Antibody variants against the VWFA domain of MLBr01808

The target was the VWFA domain of the UPF0353 protein MLBr01808 from Mycobacterium leprae, and the binder was an antibody Fv. All structures and outcomes described here were computed, and none was measured experimentally.

Target sequence: VVMLVIDVSQSMRATDVEPNRMAAAQEAAKQFAGELTPGINLGLIAYAGTATVLVSPTTNRYATKNALDKLQFADRTATGEAIFTALQAIATVGAVIGGGEMPPPARIVLFSDGKETMPTNPDNPKGAYTAARTAKDQGVPISTISFGTVYGFVEINGQRQPVPVDDETMKKVAQLSGGNSYNAATLAELKAVYASL

Starting antibody: VH: EVQLVQSGAEVKKPGESLKISCKGSGYLSIFYVIGWVRQMPGKGLEWMGIIILVTSETRYSPSFQGQVTISADKSITTAYLQWSSLKASDTAMYYCARESPSFSSPDPLLWGQGTLVTVSS VL: DIVMTQTPLSSPVTLGQPASISCRSSQSVTEIDGYRFLSWLQQRPGQPPRLLIYEASNRASGVPDRFSGSGAGTDFTLKISRVEAEDVGVYYCMQRLSVPYTFGGGTKVEIK

The two are predicted to dock like this:
């Protein structure tokens, strides 16, 4: 089982990645879905201030690609909640499919610019680092794909706001969970690893 | 309906050990956080600490660090609060509370019924 | 630690009249994006605490609409539009932004 978790927060509007951070992440996620080994169950979560399971784990790649085309920006960034939501979805599928004895292997792939705003302290009980440690405890590594540059900007209500990418948070989430951190330039390496499964 | 069920009231002497429990009834995710709260007779609420059920990771209020131990058994969705040596000043009502990992939960903080601990000679 | 200060300590209210409780935190419990880590609890006599309001203004399940919360930053208010006999008890504000979580000192609401 692979859970795609994609950040749809307002910072993903930044155009420092062509055509913008979210469009690049959508395209990368669609390519990932198309190239993933056909027998692997793939789910999709979108998150901003809350996290929503848009596609429960399935081998139907069209469900995921269609849902990716319909993503909409939303306010706030609750990365920790998104990871917990993915872990709950993985646990639910494991109970149904595996009969409880041998849960299937599971992984999380996180598409984000790294910034977390709910809460800003990642070691809060609901923060991204706490969630990453929980993922490691559950045997679910998180691979992170960062989108953006330190020079990124968005325009909100006519005001230009800097939204620098937070590669350090993305690297730490991967490290704490036992996964690896990638960027758009290294996405091909991630695809090759998962295609060899 | 999900409820937190705490162990029964305790009457103890100073110096005795004690371990009280808080168990989720109904479905309770192992990803929930269980907190412990003290209420001394006639006083307000004091947060003691929390445990993340799945990892057993704990965080204590500085006032309670080293004074109590919080632990969990995730296989039965139960959290514990324990003292190695009770003092008369530990006489209080002790509540557990469950914190949802979701910001969108309509009941993000659910409370147990309380466990009265009386420590007297 | 974030200190939570409630006023008043006691609020005797005529039945059917409004009550207002103030809570002030020693530092902001509102995040940059506006999420407010402020909750209100009700404790009726002889009962455990019950969640009344979360995220400063959202009523928990089963809470009557006569209860409302407001505020941001460091200043928050709980209002009861028409106090009923069942509203007697102690009300606490609580912050959940920073560990250790902290409570206000409580406000006793009673019928005069």
């Amino acid at each position: 089982v692979v859970m795609l978790v994609i950040d749809v927060s307002q910072s993903m509007r930044a155009t420092d990645v062509e055509p913008n951070r979210m469009a690049a992440a959508q395209e990368a996620a669609k390519q990932f879905a198309g190239e993933l080994t056909p027998g692997i169950n793939l789910g999709l979560i979108a998150y901003a201030g809350t996290a929503t399971v848009l596609v429960s784990p399935t081998t139907n790649r069209y469900a995921t690609k269609n849902a990716l085309d319909k993503l909409q920006f939303a306010d706030r960034t609750a990365t920790g909640e998104a990871i917990f939501t993915a872990l709950q979805a993985i646990a639910t599928v494991g109970a149904v499919i595996g009969g409880g004895e041998m849960p299937p292997p599971a992984r999380i792939v996180l598409f984000s610019d790294g910034k977390e705003t709910m809460p800003t302290n990642p070691d809060n009980p609901k923060g991204a680092y706490t969630a990453a440690r929980t993922a490691k405890d559950q045997g679910v590594p998180i691979s992170t794909i960062s989108f953006g540059t330190v020079y990124g900007f968005v325009e909100i209500n006519g005001q230009r706001q800097p939204v620098p990418v937070d590669d350090e948070t993305m690297k730490k989430v991967a490290q704490l969970s036992g996964g690896n951190s990638y960027n758009a330039a290294t996405l091909a390496e991630l695809k090759a690893v998962y295609a060899s499964l | 309906e999900v409820q937190l069920v705490q162990s029964g009231a305790e009457v103890k002497k100073p110096g005795e050990s004690l371990k009280i429990s808080c168990k989720g009834s109904g479905y309770l995710s192992i990803f929930y956080v269980i907190g412990w709260v003290r209420q001394m007779p006639g006083k307000g609420l004091e947060w003691m600490g929390i445990i993340i059920l799945v990892t057993s990771e704990t965080r204590y209020s500085p006032s309670f660090q080293g004074q109590v131990t919080i632990s969990a058994d995730k296989s039965i969705t139960t959290a514990y609060l324990q003292w190695s040596s009770l003092k008369a000043s530990d006489t209080a009502m002790y509540y557990c509370a469950r914190e949802s990992p979701s910001f969108s939960s309509p009941d993000p903080l659910l409370w147990g019924q309380g466990t009265l601990v009386t420590v007297s000679s | 630690d974030i200190v939570m200060t409630q006023t008043p300590l006691s609020s005797p209210v005529t039945l059917g009249q409004p009550a207002s409780i103030s809570c002030r935190s020693s530092q902001s419990v509102t995040e940059i994006d506006g999420y407010r880590f402020l909750s209100w609890l009700q404790q009726r006599p002889g009962q455990p605490p019950r969640l009344l309001i979360y995220e400063a203004s959202n009523r928990a399940s089963g809470v009557p609409d006569r209860f409302s919360g407001s505020g941001a930053g460091t200043d928050f208010t709980l209002k009861i539009s028409r106090v009923e006999a069942e509203d007697v008890g102690v009300y606490y504000c609580m912050q959940r932004l920073s560990v250790p979580y902290t409570f206000g000192g409580g406000t006793k609401v009673e019928i005069k």

Residues are numbered sequentially along each chain shown. The target site combined a helical face, including E81, F84, L87, Q88, T130, R133 and T134, with loops carrying T50, R76 and the stretch from T117 to K126. Each variant was compared with the parent sequence, meaning the best design up to that point.

The model suggested that heavy-chain T55→K with F103→S left affinity far lower than before. In CDR-H2, the threonine had rested against target T134 and D137, while the CDR-H3 phenylalanine had lain among target A78, E81, M118, P119 and K126. The variant could not be placed reliably, and neither mutation could be blamed alone.

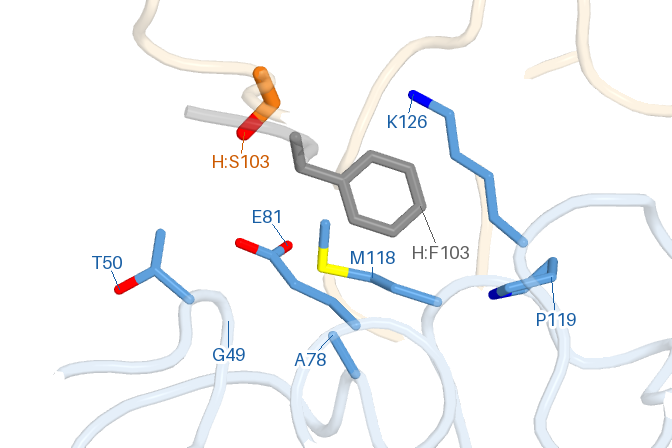
Heavy-chain F103→S is overlaid on the parent pose, with the old side chain gray, the new one orange and target residues, including E81, M118 and K126, blue. Throughout, dashed lines are the polar contacts of just the one model drawn; only those that persist from model to model count as bonds in the text.

Following heavy-chain P101→I and F103→P, predicted binding was greatly reduced. The original proline had touched target F84, and the phenylalanine backbone had hydrogen-bonded to target E81. A proline at position 103 cannot donate that bond and may have reshaped CDR-H3, but there was no dependable structure to check.

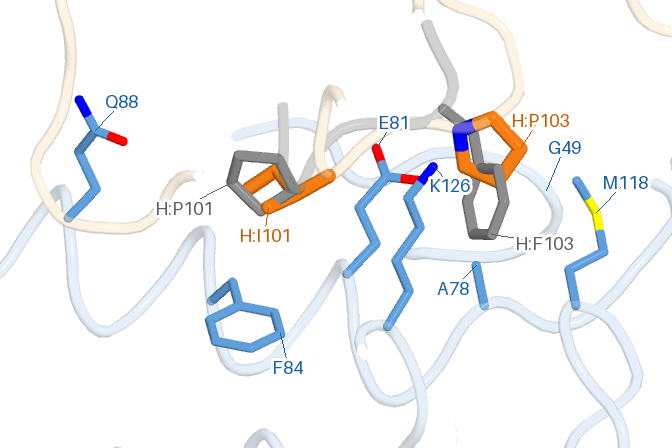
Heavy-chain P101→I and F103→P are shown with target E81, F84, M118 and K126.

With light-chain D33→Y and Y35→R swapped in, the antibody ended up a much weaker binder in the model. In CDR-L1, the aspartate had hydrogen-bonded to target T117 and, through its backbone, to R76, while the tyrosine had leaned on target R76 and M118. Removing an acid and adding a base near an arginine was plausibly unfavorable, although the new pose was uncertain.

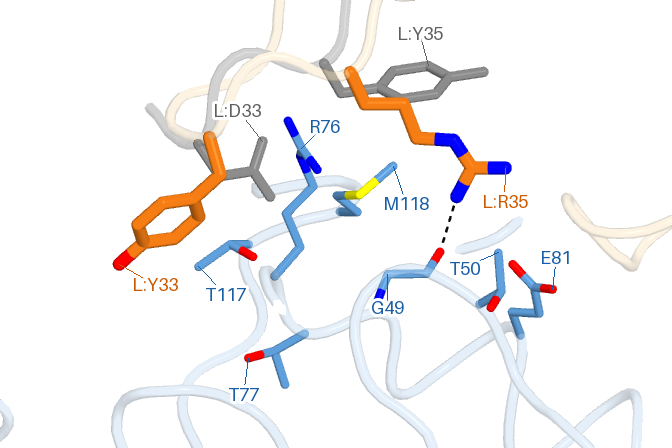
Light-chain D33→Y and Y35→R are shown with target R76, T117 and M118.

Predicted binding strength for the heavy-chain T55→N and S100→E variant seemed lower than for the parent sequence. The mutations affected the threonine beside target T134 and D137 and a CDR-H3 serine whose backbone had hydrogen-bonded to target K126. Without a trustworthy pose, the cause remained open.

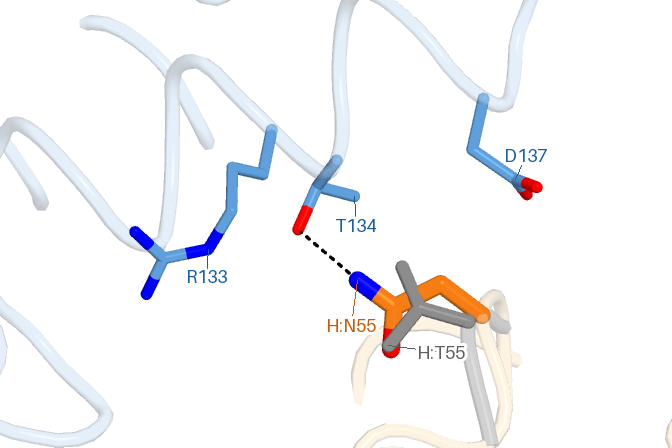
Heavy-chain T55→N is shown with target R133, T134 and D137.

Within CDR-H1, the heavy-chain V33→W change greatly increased computed affinity. Valine had only grazed target P125, whereas tryptophan packed against P125 and T130 and hydrogen-bonded to the P125 backbone. The indole probably filled unused space while supplying a donor that valine lacks. Nearby, heavy-chain I52 reached target F84, and heavy-chain F31 traded target Q138 for A91. This variant became the parent sequence.

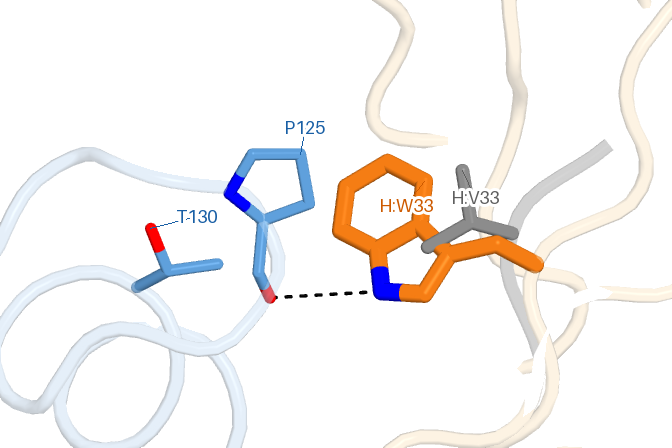
Heavy-chain V33→W is shown with target P125 and T130.

The bottom line on heavy-chain I52→L was improved predicted binding. This CDR-H2 residue kept its contact with target F84 and added T134. Leucine is the same size as isoleucine but branches farther from the backbone, which apparently suited the helical face better. The mutation was carried forward.

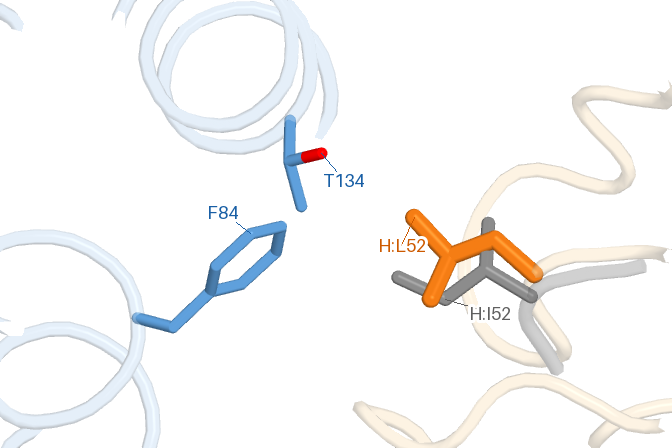
Heavy-chain I52→L is shown with target F84 and T134.

The model suggested that heavy-chain F103→L left affinity about where it was. Leucine still met target M118 and K126 but lost the contacts with A78 and E81, including the backbone hydrogen bond. The aromatic ring therefore seemed dispensable in this background. The parent sequence stayed as it was.

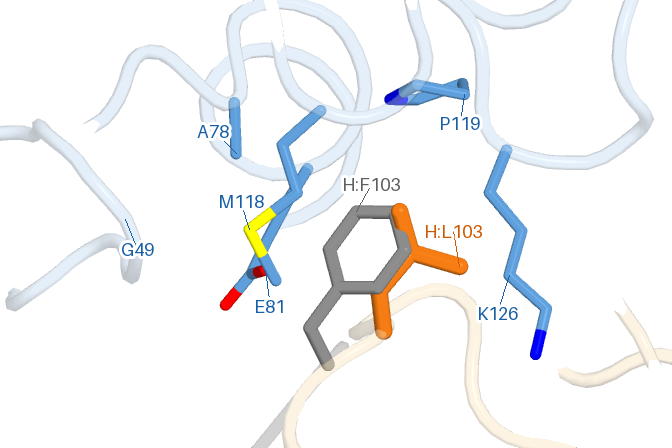
Heavy-chain F103→L is shown with target A78, E81, M118 and K126.

Following heavy-chain F31→Q and light-chain L97→H, modelled binding was reduced. The CDR-H1 phenylalanine had covered target L87, Q88, A91 and T134, but glutamine reached only L87 and Q88. In CDR-L3, histidine preserved the backbone hydrogen bond to target N124. Lost hydrophobic packing was the likelier cause, though the mutations were not tested separately.

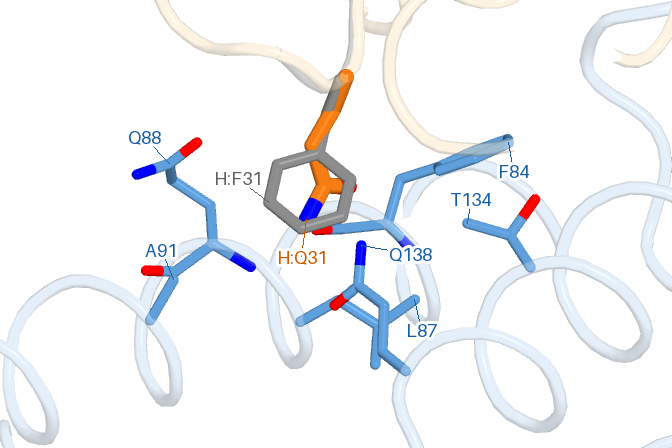
Heavy-chain F31→Q is shown with target L87, Q88, A91 and T134.

With heavy-chain P101→I and light-chain F37→W swapped in, the antibody ended up a stronger predicted binder. In the parent sequence, the proline by then only brushed target E81 and K126, and the CDR-L1 phenylalanine made no consistent contact. Isoleucine reached target F84, and tryptophan lay against target P119. Light-chain E31 and Y101 also gained packing against target P119 and P125, respectively. Larger nonpolar side chains may have closed gaps on both sides of the site, but their shares of the gain were unknown. Both were carried forward.

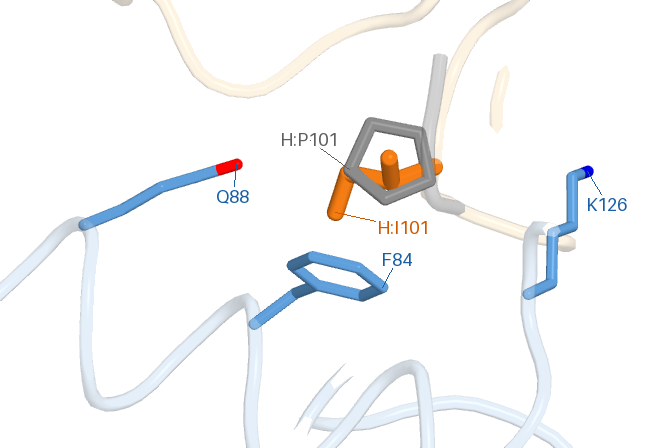
Heavy-chain P101→I is shown with target F84, Q88 and K126.

Computed binding strength for the heavy-chain F103→E variant seemed level with the parent sequence. Glutamate gave up target A78 and E81, kept M118 and formed a salt bridge with K126, while a few contacts shifted elsewhere. The charge pair may have offset the lost packing. The mutation was not kept.

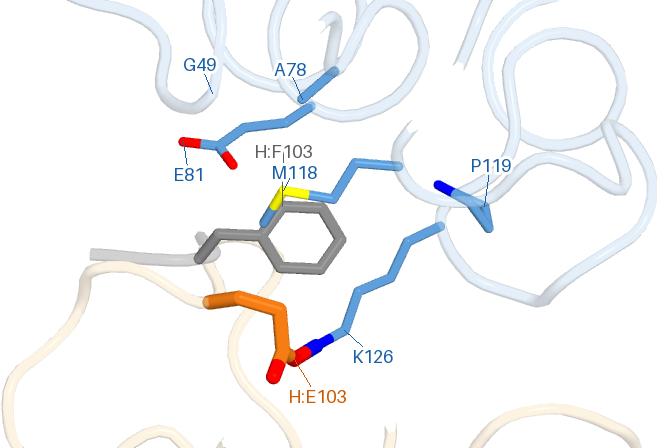
Heavy-chain F103→E is shown with target A78, E81, M118 and K126.

Within CDR-H3, the heavy-chain S104→V change did not appreciably alter predicted affinity. Serine had both touched and hydrogen-bonded to target T50, and valine kept only the packing, suggesting that the bond contributed little on balance. Serine was retained.

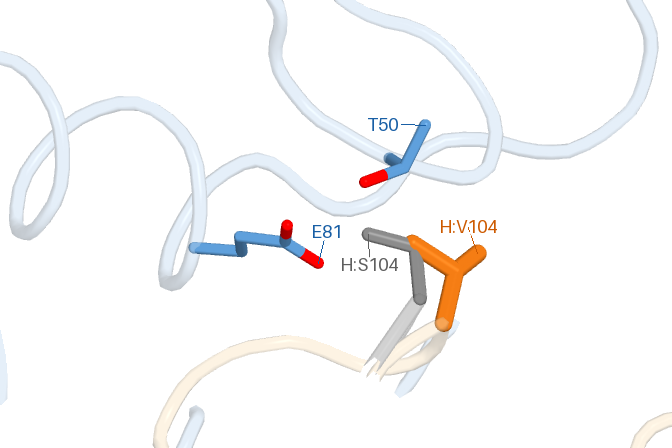
Heavy-chain S104→V is shown with target T50 and E81.

The bottom line on heavy-chain S29→N with light-chain L97→T was essentially unaffected binding in the model. Like serine, the CDR-H1 asparagine scarcely reached target Q88. Threonine kept the hydrogen bond to target N124, which required only its backbone. Light-chain E55 gained a salt bridge with target R76, while light-chain Y101 lost target P125. Neither mutation was adopted.

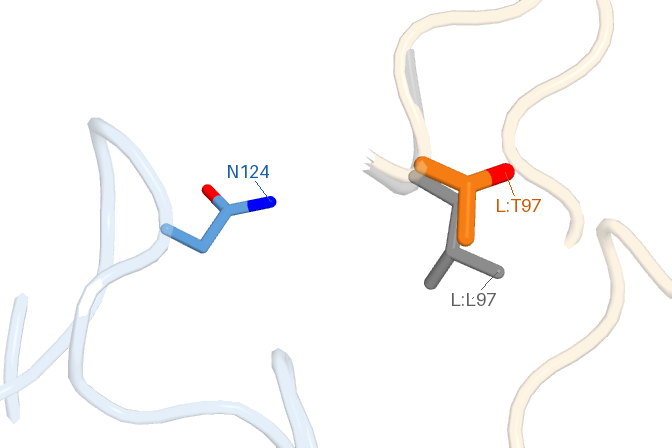
Light-chain L97→T is shown with target N124.

The model suggested that heavy-chain L52→D left affinity lower than before. Aspartate hydrogen-bonded to target T134 but lost leucine's packing against F84 and T134, and several other contacts rearranged. The new bond probably could not repay the cost of placing a charge against a largely nonpolar patch. Leucine stayed.

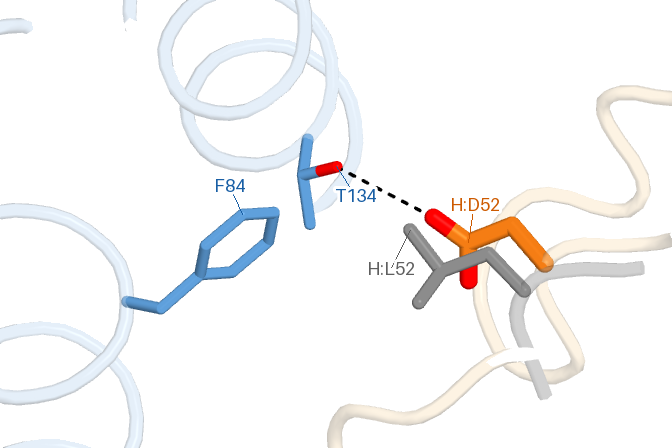
Heavy-chain L52→D is shown with target F84 and T134.

Following light-chain Y35→F, predicted binding was practically unaltered. The ring remained on target M118 and also met R76, which gained a salt bridge from light-chain E55. The hydroxyl appeared unnecessary, but the added contacts brought no clear benefit, and tyrosine was retained.

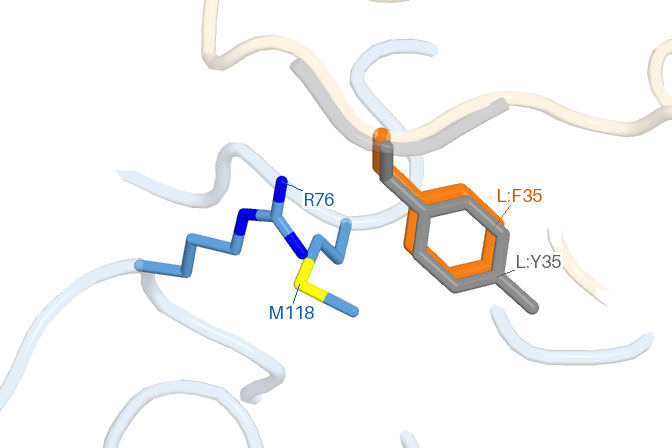
Light-chain Y35→F is shown with target R76 and M118.

With heavy-chain S29→T swapped in, the antibody was expected to bind much like the parent sequence. Threonine turned a glancing contact with target Q88 into a hydrogen bond, perhaps worth little because water could serve the same role. The mutation was not carried forward.

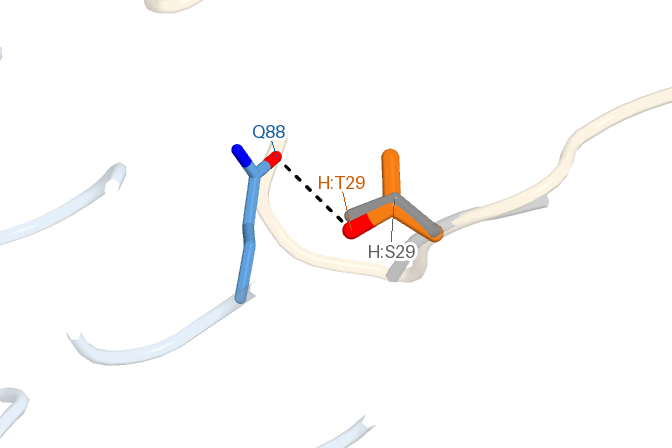
Heavy-chain S29→T is shown with target Q88.

Modelled binding strength for the light-chain E31→D variant seemed level with the parent sequence. The shorter CDR-L1 acid kept the contact with target P119 and the hydrogen bonds to the backbone and side chain of T120, so either carboxylate apparently served. Extra packing, including against target T120, made no evident difference, and glutamate stayed.

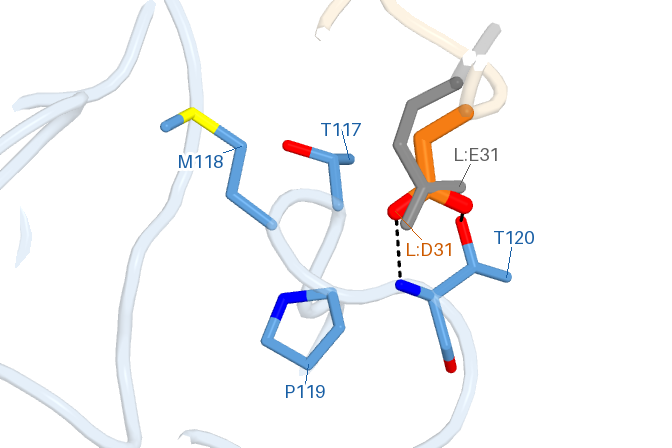
Light-chain E31→D is shown with target T117, M118, P119 and T120.

The best design overall carried heavy-chain V33→W, I52→L and P101→I with light-chain F37→W. It was predicted to bind far better than the starting antibody, and its interface was modelled with confidence.

Final antibody: VH: EVQLVQSGAEVKKPGESLKISCKGSGYLSIFYWIGWVRQMPGKGLEWMGIILLVTSETRYSPSFQGQVTISADKSITTAYLQWSSLKASDTAMYYCARESISFSSPDPLLWGQGTLVTVSS VL: DIVMTQTPLSSPVTLGQPASISCRSSQSVTEIDGYRWLSWLQQRPGQPPRLLIYEASNRASGVPDRFSGSGAGTDFTLKISRVEAEDVGVYYCMQRLSVPYTFGGGTKVEIK

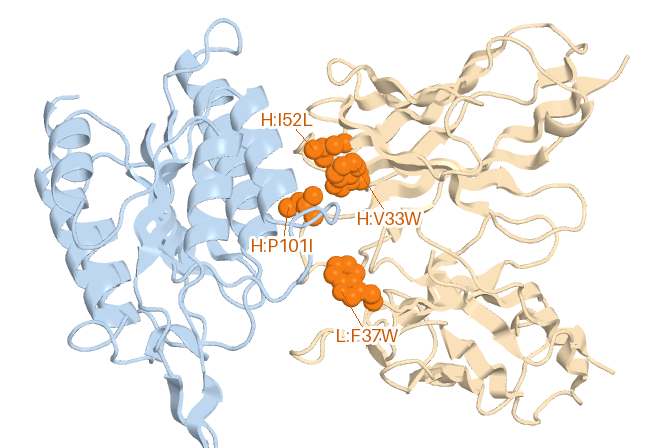
The final complex is shown with the target pale blue, the antibody pale orange and side chains that differ from the start as orange spheres.

Taken together, the predictions favored well-fitted nonpolar side chains across both the helices and the adjoining loop. The clearest preferences were heavy-chain W33 against target P125 and T130, and heavy-chain L52 against target F84 and T134. Paired mutations gave less direct support to heavy-chain F31 over target L87 and A91, heavy-chain I101 on target F84, and light-chain W37 on target P119.

Around that core, the favored design placed light-chain E31 at target T120, where aspartate also served, light-chain D33 at target R76 and T117, and an aromatic ring at light-chain position 35 on target M118. Heavy-chain E57 paired with target R133 and heavy-chain S102 bonded to target E81, though neither was varied. Heavy-chain positions 29 and 104 tolerated modest changes, as did light-chain position 97, and heavy-chain position 103 accepted leucine or glutamate.

The predictions argued against aspartate at heavy-chain position 52. With the caution due to paired mutations, they also disfavored heavy-chain Q31, K55, N55, E100, S103 and P103, and light-chain Y33 with R35. An added hydrogen bond alone did not help, and every predicted gain came with added packing.